Q: The target is gluconokinase from Cohaesibacter.

Target sequence: MIIVVMGVSGSGKTTVGSALADKLGCAFRDADALHPAENVLAMAEGKPLTDAMREPWLTVLESLLFDHQSRGEALVLACSALKRAYRDRLFERISGGLFVYIAGTRDQILPRLMQRQGHFFPSSLLDSQFRDLQEPAEDEPVLTVPVTLSVEQAVAEILPHLSHDAQTREE

Starting binder: DDDDRDEYLRRLLRLLIRYIRERRRGNREAAREVIREMRRLIASADPDQEEAIEYVMNLLREFLRHNLGYFSD

The predicted pose of the binder on its target:
């Protein structure tokens, strides 16, 4: 069982993802922790990442998902996954993965970021992410949850969709 | 040698501390200059200095996450 919690910065990917992994008794990984040093430095300078800079990062993420599925191990990954090409790439070598899209508007998300990070938050970064966001299509393996749900509510919405096998085993 | 490895880590940590200070003061150009210096130091690293780089990059990532909204959820 491979689950990727996606959305823009401030949508709650890490919080929802870690709580979901706790409920599932599986590993949780944050895709941002897997950026090479060059990418972290670019972000520290306030520069947007290019597609070329994302390529080695996406390769690491793809391999992580493949390795977990190959071992029969569940994983929850927090990853923005804003473009369809990135989502397709992440699931290229696995089967039966699910994206959980935490959907919200700029007006819903920006105040959350301002409360946590204060007046230093560069709102232009959030705007760039919304410009990059290609909303999941109906033909993608995506479950959408509103950003307005509490962490507990979001996890409760997600769990029933994860598999009939999980529900059957609980019986 | 161990002394070279320790000195490399200390140089990176001093740069990180300077970066944090300049960002907190709003001195964006000074902060960018620190990052350029970090980049040069990392580009010249020997293979046995990668643990120091990873350690400092994790600290920088946590700073960006908690203070500037990068990686924030």
């Amino acid at each position: 069982m491979i689950i990727v919690v996606m959305g823009v910065s401030g949508s709650g990917k890490t919080t929802v993802g870690s709580a979901l992994a706790d409920k599932l008794g599986c590993a949780f990984r944050d895709a941002d922790a897997l950026h090479p040093a060059e990418n972290v430095l670019a972000m520290a300078e306030g520069k947007p990442l290019t597609d070329a800079m994302r390529e080695p990062w996406l390769t690491v993420l793809e391999s992580l998902l493949f390795d977990h599925q190959s071992r029969g191990e569940a994983l929850v990954l927090a990853c923005s996954a804003l473009k369809r090409a990135y989502r397709d790439r992440l699931f290229e070598r696995i089967s039966g993965g699910l994206f959980v899209y935490i959907a919200g508007t700029r007006d819903q998300i920006l105040p959350r970021l301002m409360q946590r990070q204060g007046h230093f938050f560069p709102s232009s970064l959030l705007d760039s992410q919304f410009r990059d966001l290609q909303e999941p299509a109906e033909d993608e393996p995506v479950l959408t949850v509103p950003v307005t749900l509490s962490v507990e509510q979001a996890v409760a919405e997600i769990l029933p969709h994860l598999s009939h096998d999980a529900q059957t085993r609980e019986e | 040698d161990d002394d070279d490895r320790d000195e490399y880590l200390r140089r990176l940590l001093r740069l990180l501390i300077r970066y944090i200070r300049e960002r907190r003061r709003g001195n964006r150009e000074a902060a960018r200059e620190v990052i350029r210096e970090m980049r040069r130091l990392i580009a010249s690293a020997d293979p046995d200095q990668e643990e120091a780089i990873e350690y400092v990059m994790n600290l920088l990532r946590e700073f960006l996450r908690h203070n500037l909204g990068y990686f924030s959820d």

A: Every structure and binding effect described here is computed rather than measured.

Q: Does changing the binder's arginine 39 to leucine make it stronger or weaker?

A: Weaker, by prediction. In the binder's second helix, Arg39 packs against target Leu41 and forms a salt bridge with Glu45. Leucine keeps the packing but loses the bridge, a likely cost. The starting design remains the baseline.

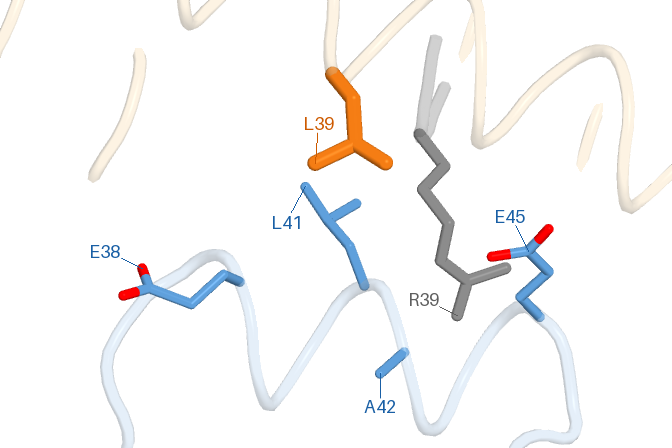
Arginine 39 to leucine near target Leu41 and Glu45, with the old side chain gray, the new orange and target residues blue. In every panel, a dashed line is a polar contact in that particular model; the discussion ignores those that don't recur across predictions.

Q: Would arginine 39 to leucine together with leucine 64 to methionine hurt the binder's grip?

A: No, it is predicted to improve it, and this becomes the baseline. Met64, in the third helix, covers target Met43 and Ala44 as leucine did. Leu39 now also reaches target Glu38, and binder Arg36 pairs with Glu45. Binder Tyr70 and Asp73 gain hydrogen bonds to the target backbone, though Arg65 loses its bridge to target Asp30. Since Leu39 alone does worse, methionine appears to make the difference, perhaps through its flexibility.

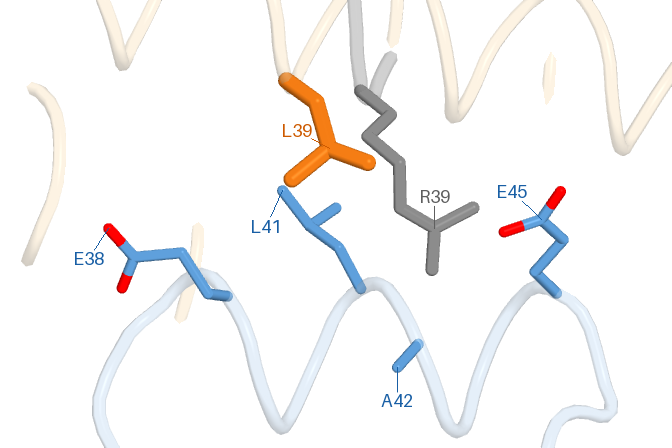
Arginine 39 to leucine beside target Glu38, Leu41 and Glu45.

Q: Tell me plainly whether methionine 64 to valine helps or harms binding.

A: It harms predicted binding severely, leaving no reliable bound structure. Short, branched valine probably cannot reach across target Met43 and Ala44 as methionine and leucine do.

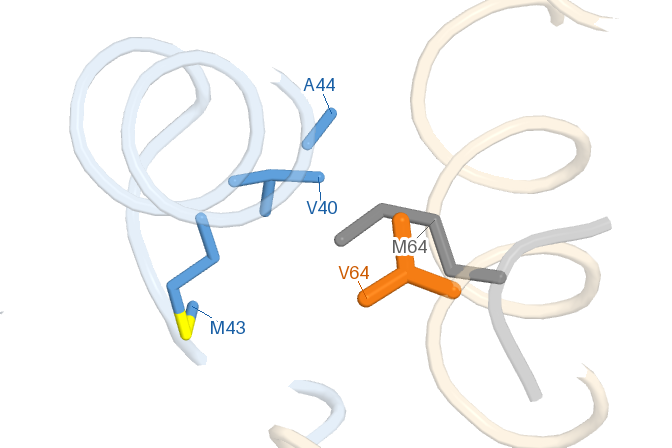
Methionine 64 to valine near target Met43 and Ala44.

Q: What do tyrosine 19 to arginine and arginine 28 to lysine do to affinity?

A: They lower it sharply in the prediction, and the binder's placement becomes uncertain. Tyr19, in the first helix, rests on target Ala44 and hydrogen-bonds to its backbone, while Arg28 has no consistent target contact. Losing the ring is the likelier cause, but the changes are not separated.

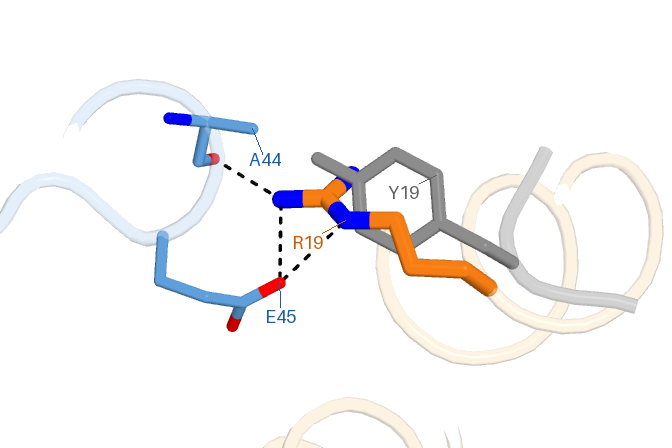
Tyrosine 19 to arginine near target Ala44 and Glu45.

Q: Is the effect of isoleucine 35 to valine with glycine 69 to proline positive, negative or null?

A: Strongly negative, as modelled, with no dependable complex. Ile35, in the second helix, sits against target Leu41, Ala44 and Glu45, while Gly69, in the tail loop, grazes Phe121. Valine offers less packing surface and proline restricts the backbone, so either could be responsible.

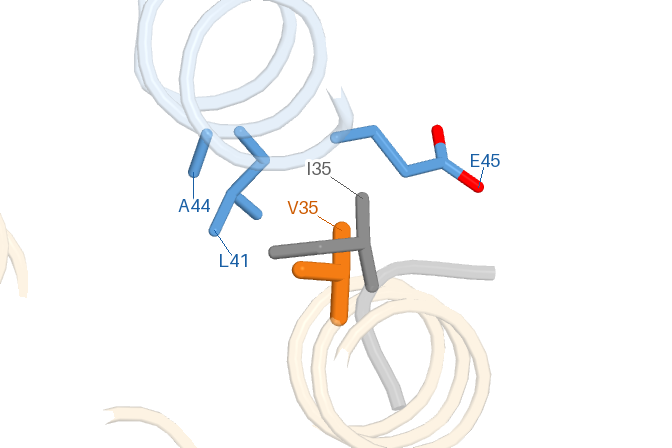
Isoleucine 35 to valine near target Leu41, Ala44 and Glu45.

Q: Is the aspartate 73 to glutamate variant stronger or weaker than the baseline?

A: It is predicted to be weaker. Asp73 ends the binder and hydrogen-bonds to the backbone of target Lys13, Thr14 and Thr15, where a helix begins and exposed amides can welcome a carboxylate. Glutamate keeps the packing on Gly12 and Thr14 and a bond to Thr15's side chain, but loses those backbone bonds. It seems too long.

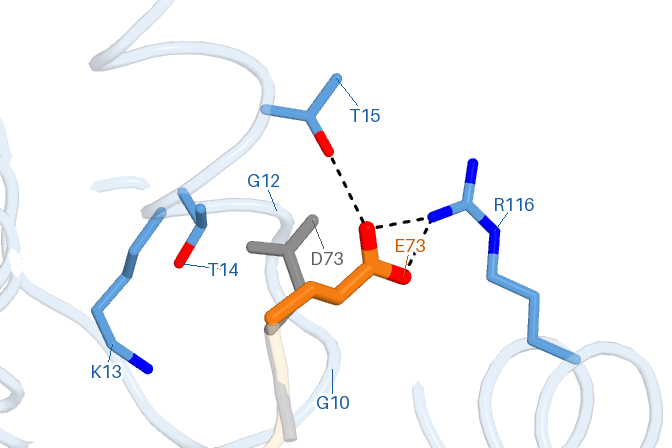
Aspartate 73 to glutamate beside target Gly12, Lys13, Thr14 and Thr15.

Q: Would isoleucine 35 to alanine loosen the binder's hold?

A: Yes, it is expected to weaken binding greatly. Alanine only brushes target Leu41 and Glu45 and no longer meets Ala44. This isolated change suggests the position needs hydrophobic bulk.

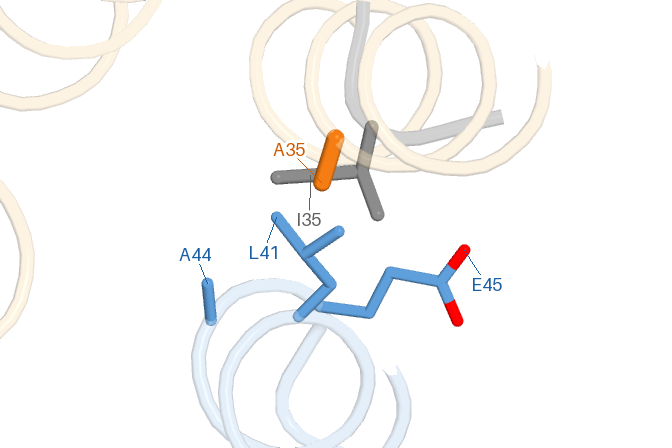
Isoleucine 35 to alanine near target Leu41, Ala44 and Glu45.

Q: Does isoleucine 42 to valine help or harm binding?

A: It helps, according to the prediction, and Val42 joins Leu39 and Met64 in the baseline. In the second helix, isoleucine only skims target Ala37 and Leu41. Valine does likewise and also brushes Glu38. Such faint contacts do not explain the gain.

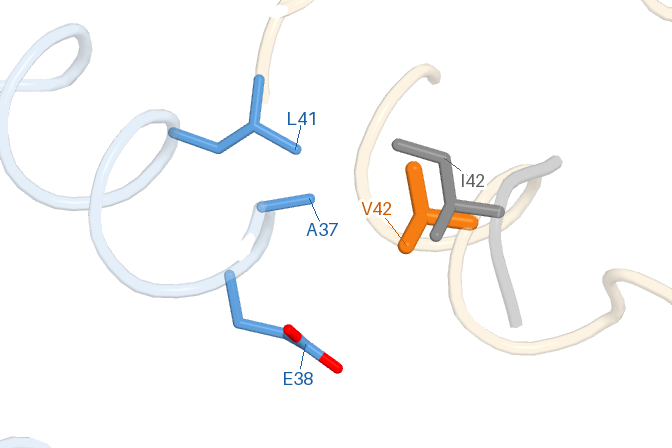
Isoleucine 42 to valine near target Ala37, Glu38 and Leu41.

Q: What does arginine 61 to isoleucine do to affinity?

A: It lowers predicted affinity. From the third helix, Arg61 lies against target Ala33 and Val40, whereas isoleucine reaches only Val40. The binder's tail also loses hydrogen bonds to target Met43, Gln117 and Thr14, despite new binder contacts with Asp30 and Asp32. Arginine's length may be what matters.

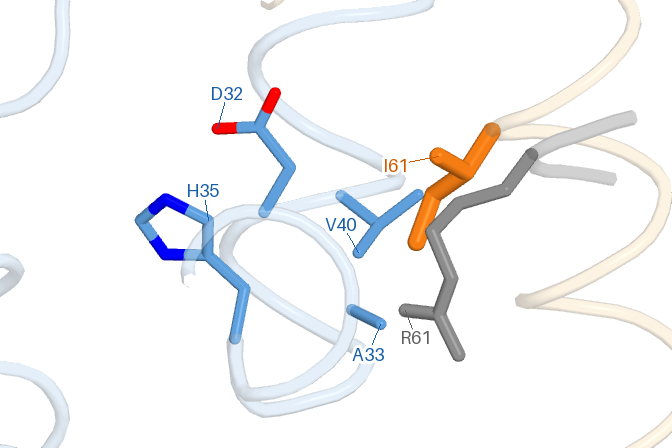
Arginine 61 to isoleucine near target Ala33 and Val40.

Q: Is the effect of tyrosine 19 to phenylalanine plus tyrosine 70 to glycine positive, negative or null?

A: The computed effect is strongly negative. Without the hydroxyl, Phe19 loses the bond to target Ala44's backbone and hardly meets that residue. In the tail, Gly70 gives up both packing and a backbone hydrogen bond at target Met43. The binder shifts, and its Asp73 leaves target Gly12 and bonds to Ser80. Neither change can be blamed alone.

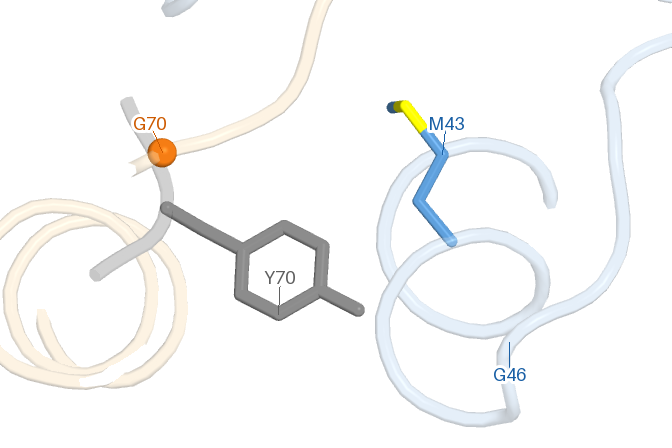
Tyrosine 70 to glycine near target Met43 and Gly46.

Q: Is a variant with tyrosine 70 to arginine and serine 72 to tyrosine stronger or weaker?

A: Much weaker, the prediction says. Arg70 makes only glancing contact with target Met43 and Leu125. Tyr72 gives up serine's hydrogen bond to target Gln117 and settles on Met43, which binder Phe71 leaves. The binder moves and Asp73 parts from target Gly12, suggesting that the pair disrupts the tail's fit.

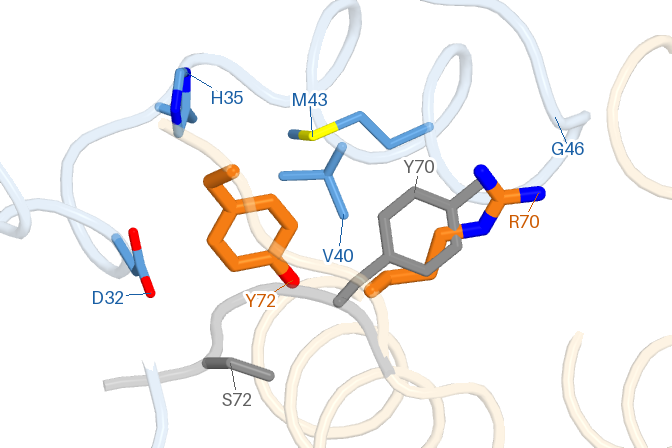
Serine 72 to tyrosine and tyrosine 70 to arginine near target His35, Val40 and Met43, with the old binder laid onto the new pose.

Q: Would arginine 61 to glutamate with tyrosine 70 to phenylalanine hurt the grip?

A: Yes, modelled binding falls steeply. Glu61 keeps target Val40 but loses Ala33, and Phe70 scarcely meets Met43, lacking the hydroxyl that bonds to its backbone. The binder shifts, releasing target Gln117 and Gly12. Both changes remove contacts, so their shares are unclear.

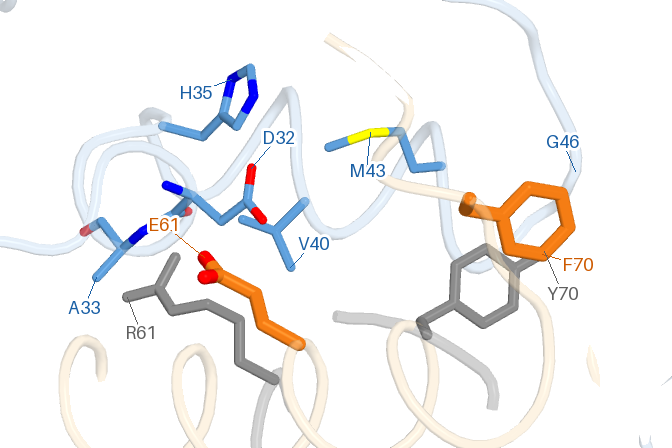
Arginine 61 to glutamate and tyrosine 70 to phenylalanine near target Ala33, Val40 and Met43.

Q: Tell me plainly whether serine 72 to glutamate helps or harms.

A: Neither, really; predicted binding holds steady, so the baseline keeps serine. Glutamate preserves the hydrogen bond to target Gln117, adds a salt bridge with Arg116 and packs against Ser9 and Leu113. The cost of desolvating and ordering a long, charged side chain may offset those gains.

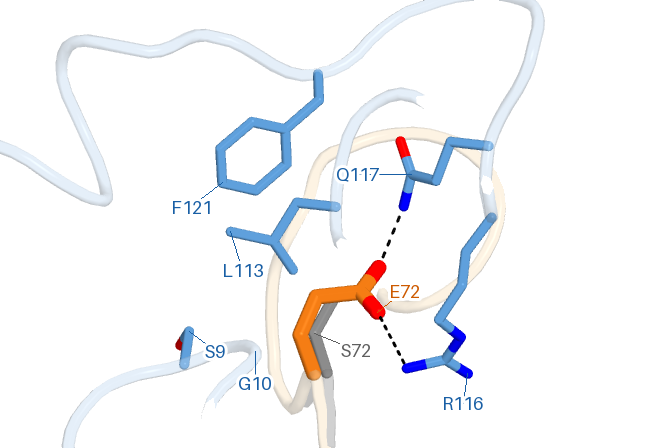
Serine 72 to glutamate beside target Ser9, Leu113, Arg116 and Gln117.

Q: What does arginine 36 to phenylalanine do to affinity?

A: Predicted affinity drops sharply, and no trustworthy binding position emerges. Arg36, in the second helix, forms a salt bridge with target Glu45, which phenylalanine cannot do. With Arg39 already replaced, that pairing may be especially valuable.

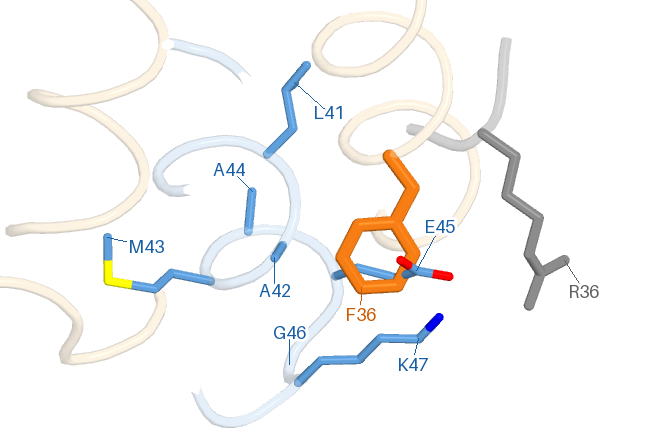
Arginine 36 to phenylalanine near target Leu41, Glu45 and Lys47, with the variant laid onto the earlier design's pose.

Q: Is the effect of aspartate 73 to phenylalanine positive, negative or null?

A: Strongly negative in the prediction. The ring abandons the hydrogen-bonding site from target Gly12 to Thr15 and lies against Met43 and Leu49. Binder Tyr70 loses its bond to Met43, Phe71 its packing there, and Ser72 trades target Gln117 for Gln129. The tail seems to have lost its anchor.

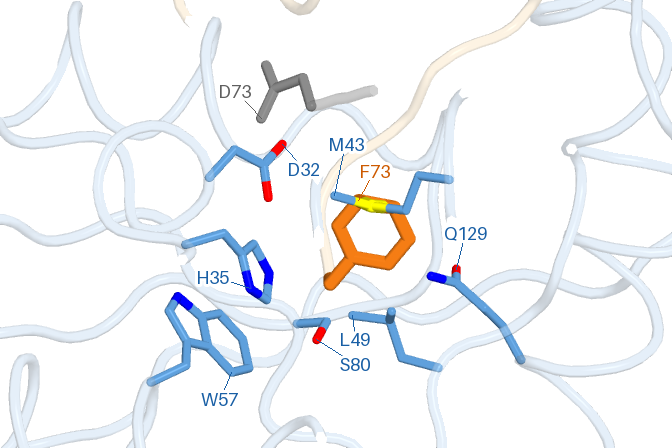
Aspartate 73 to phenylalanine near target Met43 and Leu49, with the old binder laid onto the new pose.

Q: Which design is best overall?

A: The one carrying arginine 39 to leucine, isoleucine 42 to valine and leucine 64 to methionine. It is predicted to bind far better than the start, with a confidently modelled interface.

Final sequence: DDDDRDEYLRRLLRLLIRYIRERRRGNREAAREVIREMLRLVASADPDQEEAIEYVMNLLREFMRHNLGYFSD

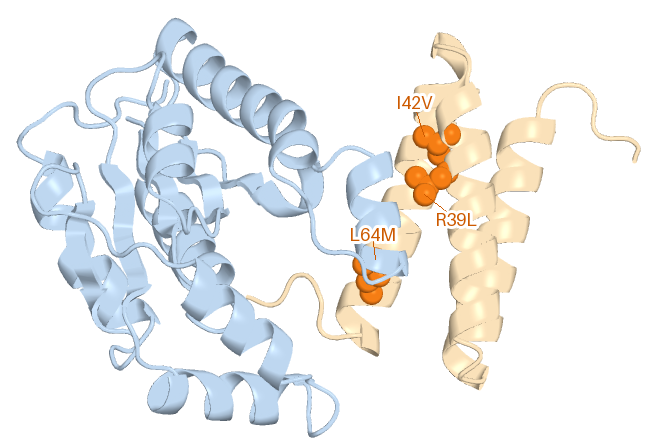
The final complex, with the target pale blue, the binder pale orange and side chains that differ from the start as orange spheres.

Q: What does this target want from a binder?

A: The predictions favor hydrophobic cover over the target helix from Ala37 to Glu45. Binder Ile35 and Met64 supply it, alongside Met38, Leu39, Met57 and Leu60, and valine is preferred to isoleucine at 42. They also favor Arg36 opposite target Glu45 and the long Arg61 across Ala33 and Val40.

Binder Tyr19 and Tyr70 both pack and hydrogen-bond to the target backbone, at Ala44 and Met43 respectively. They look worth keeping, though neither is changed alone. In the tail, the predictions favor a short acidic residue at 73 against target Gly12 to Thr15, while 72 accepts serine or glutamate to reach Gln117.

They disfavor alanine at 35, valine at 64, a shorter side chain at 61, an aromatic ring at 36, a larger residue at 73, and leaving target Glu45 without a positive partner.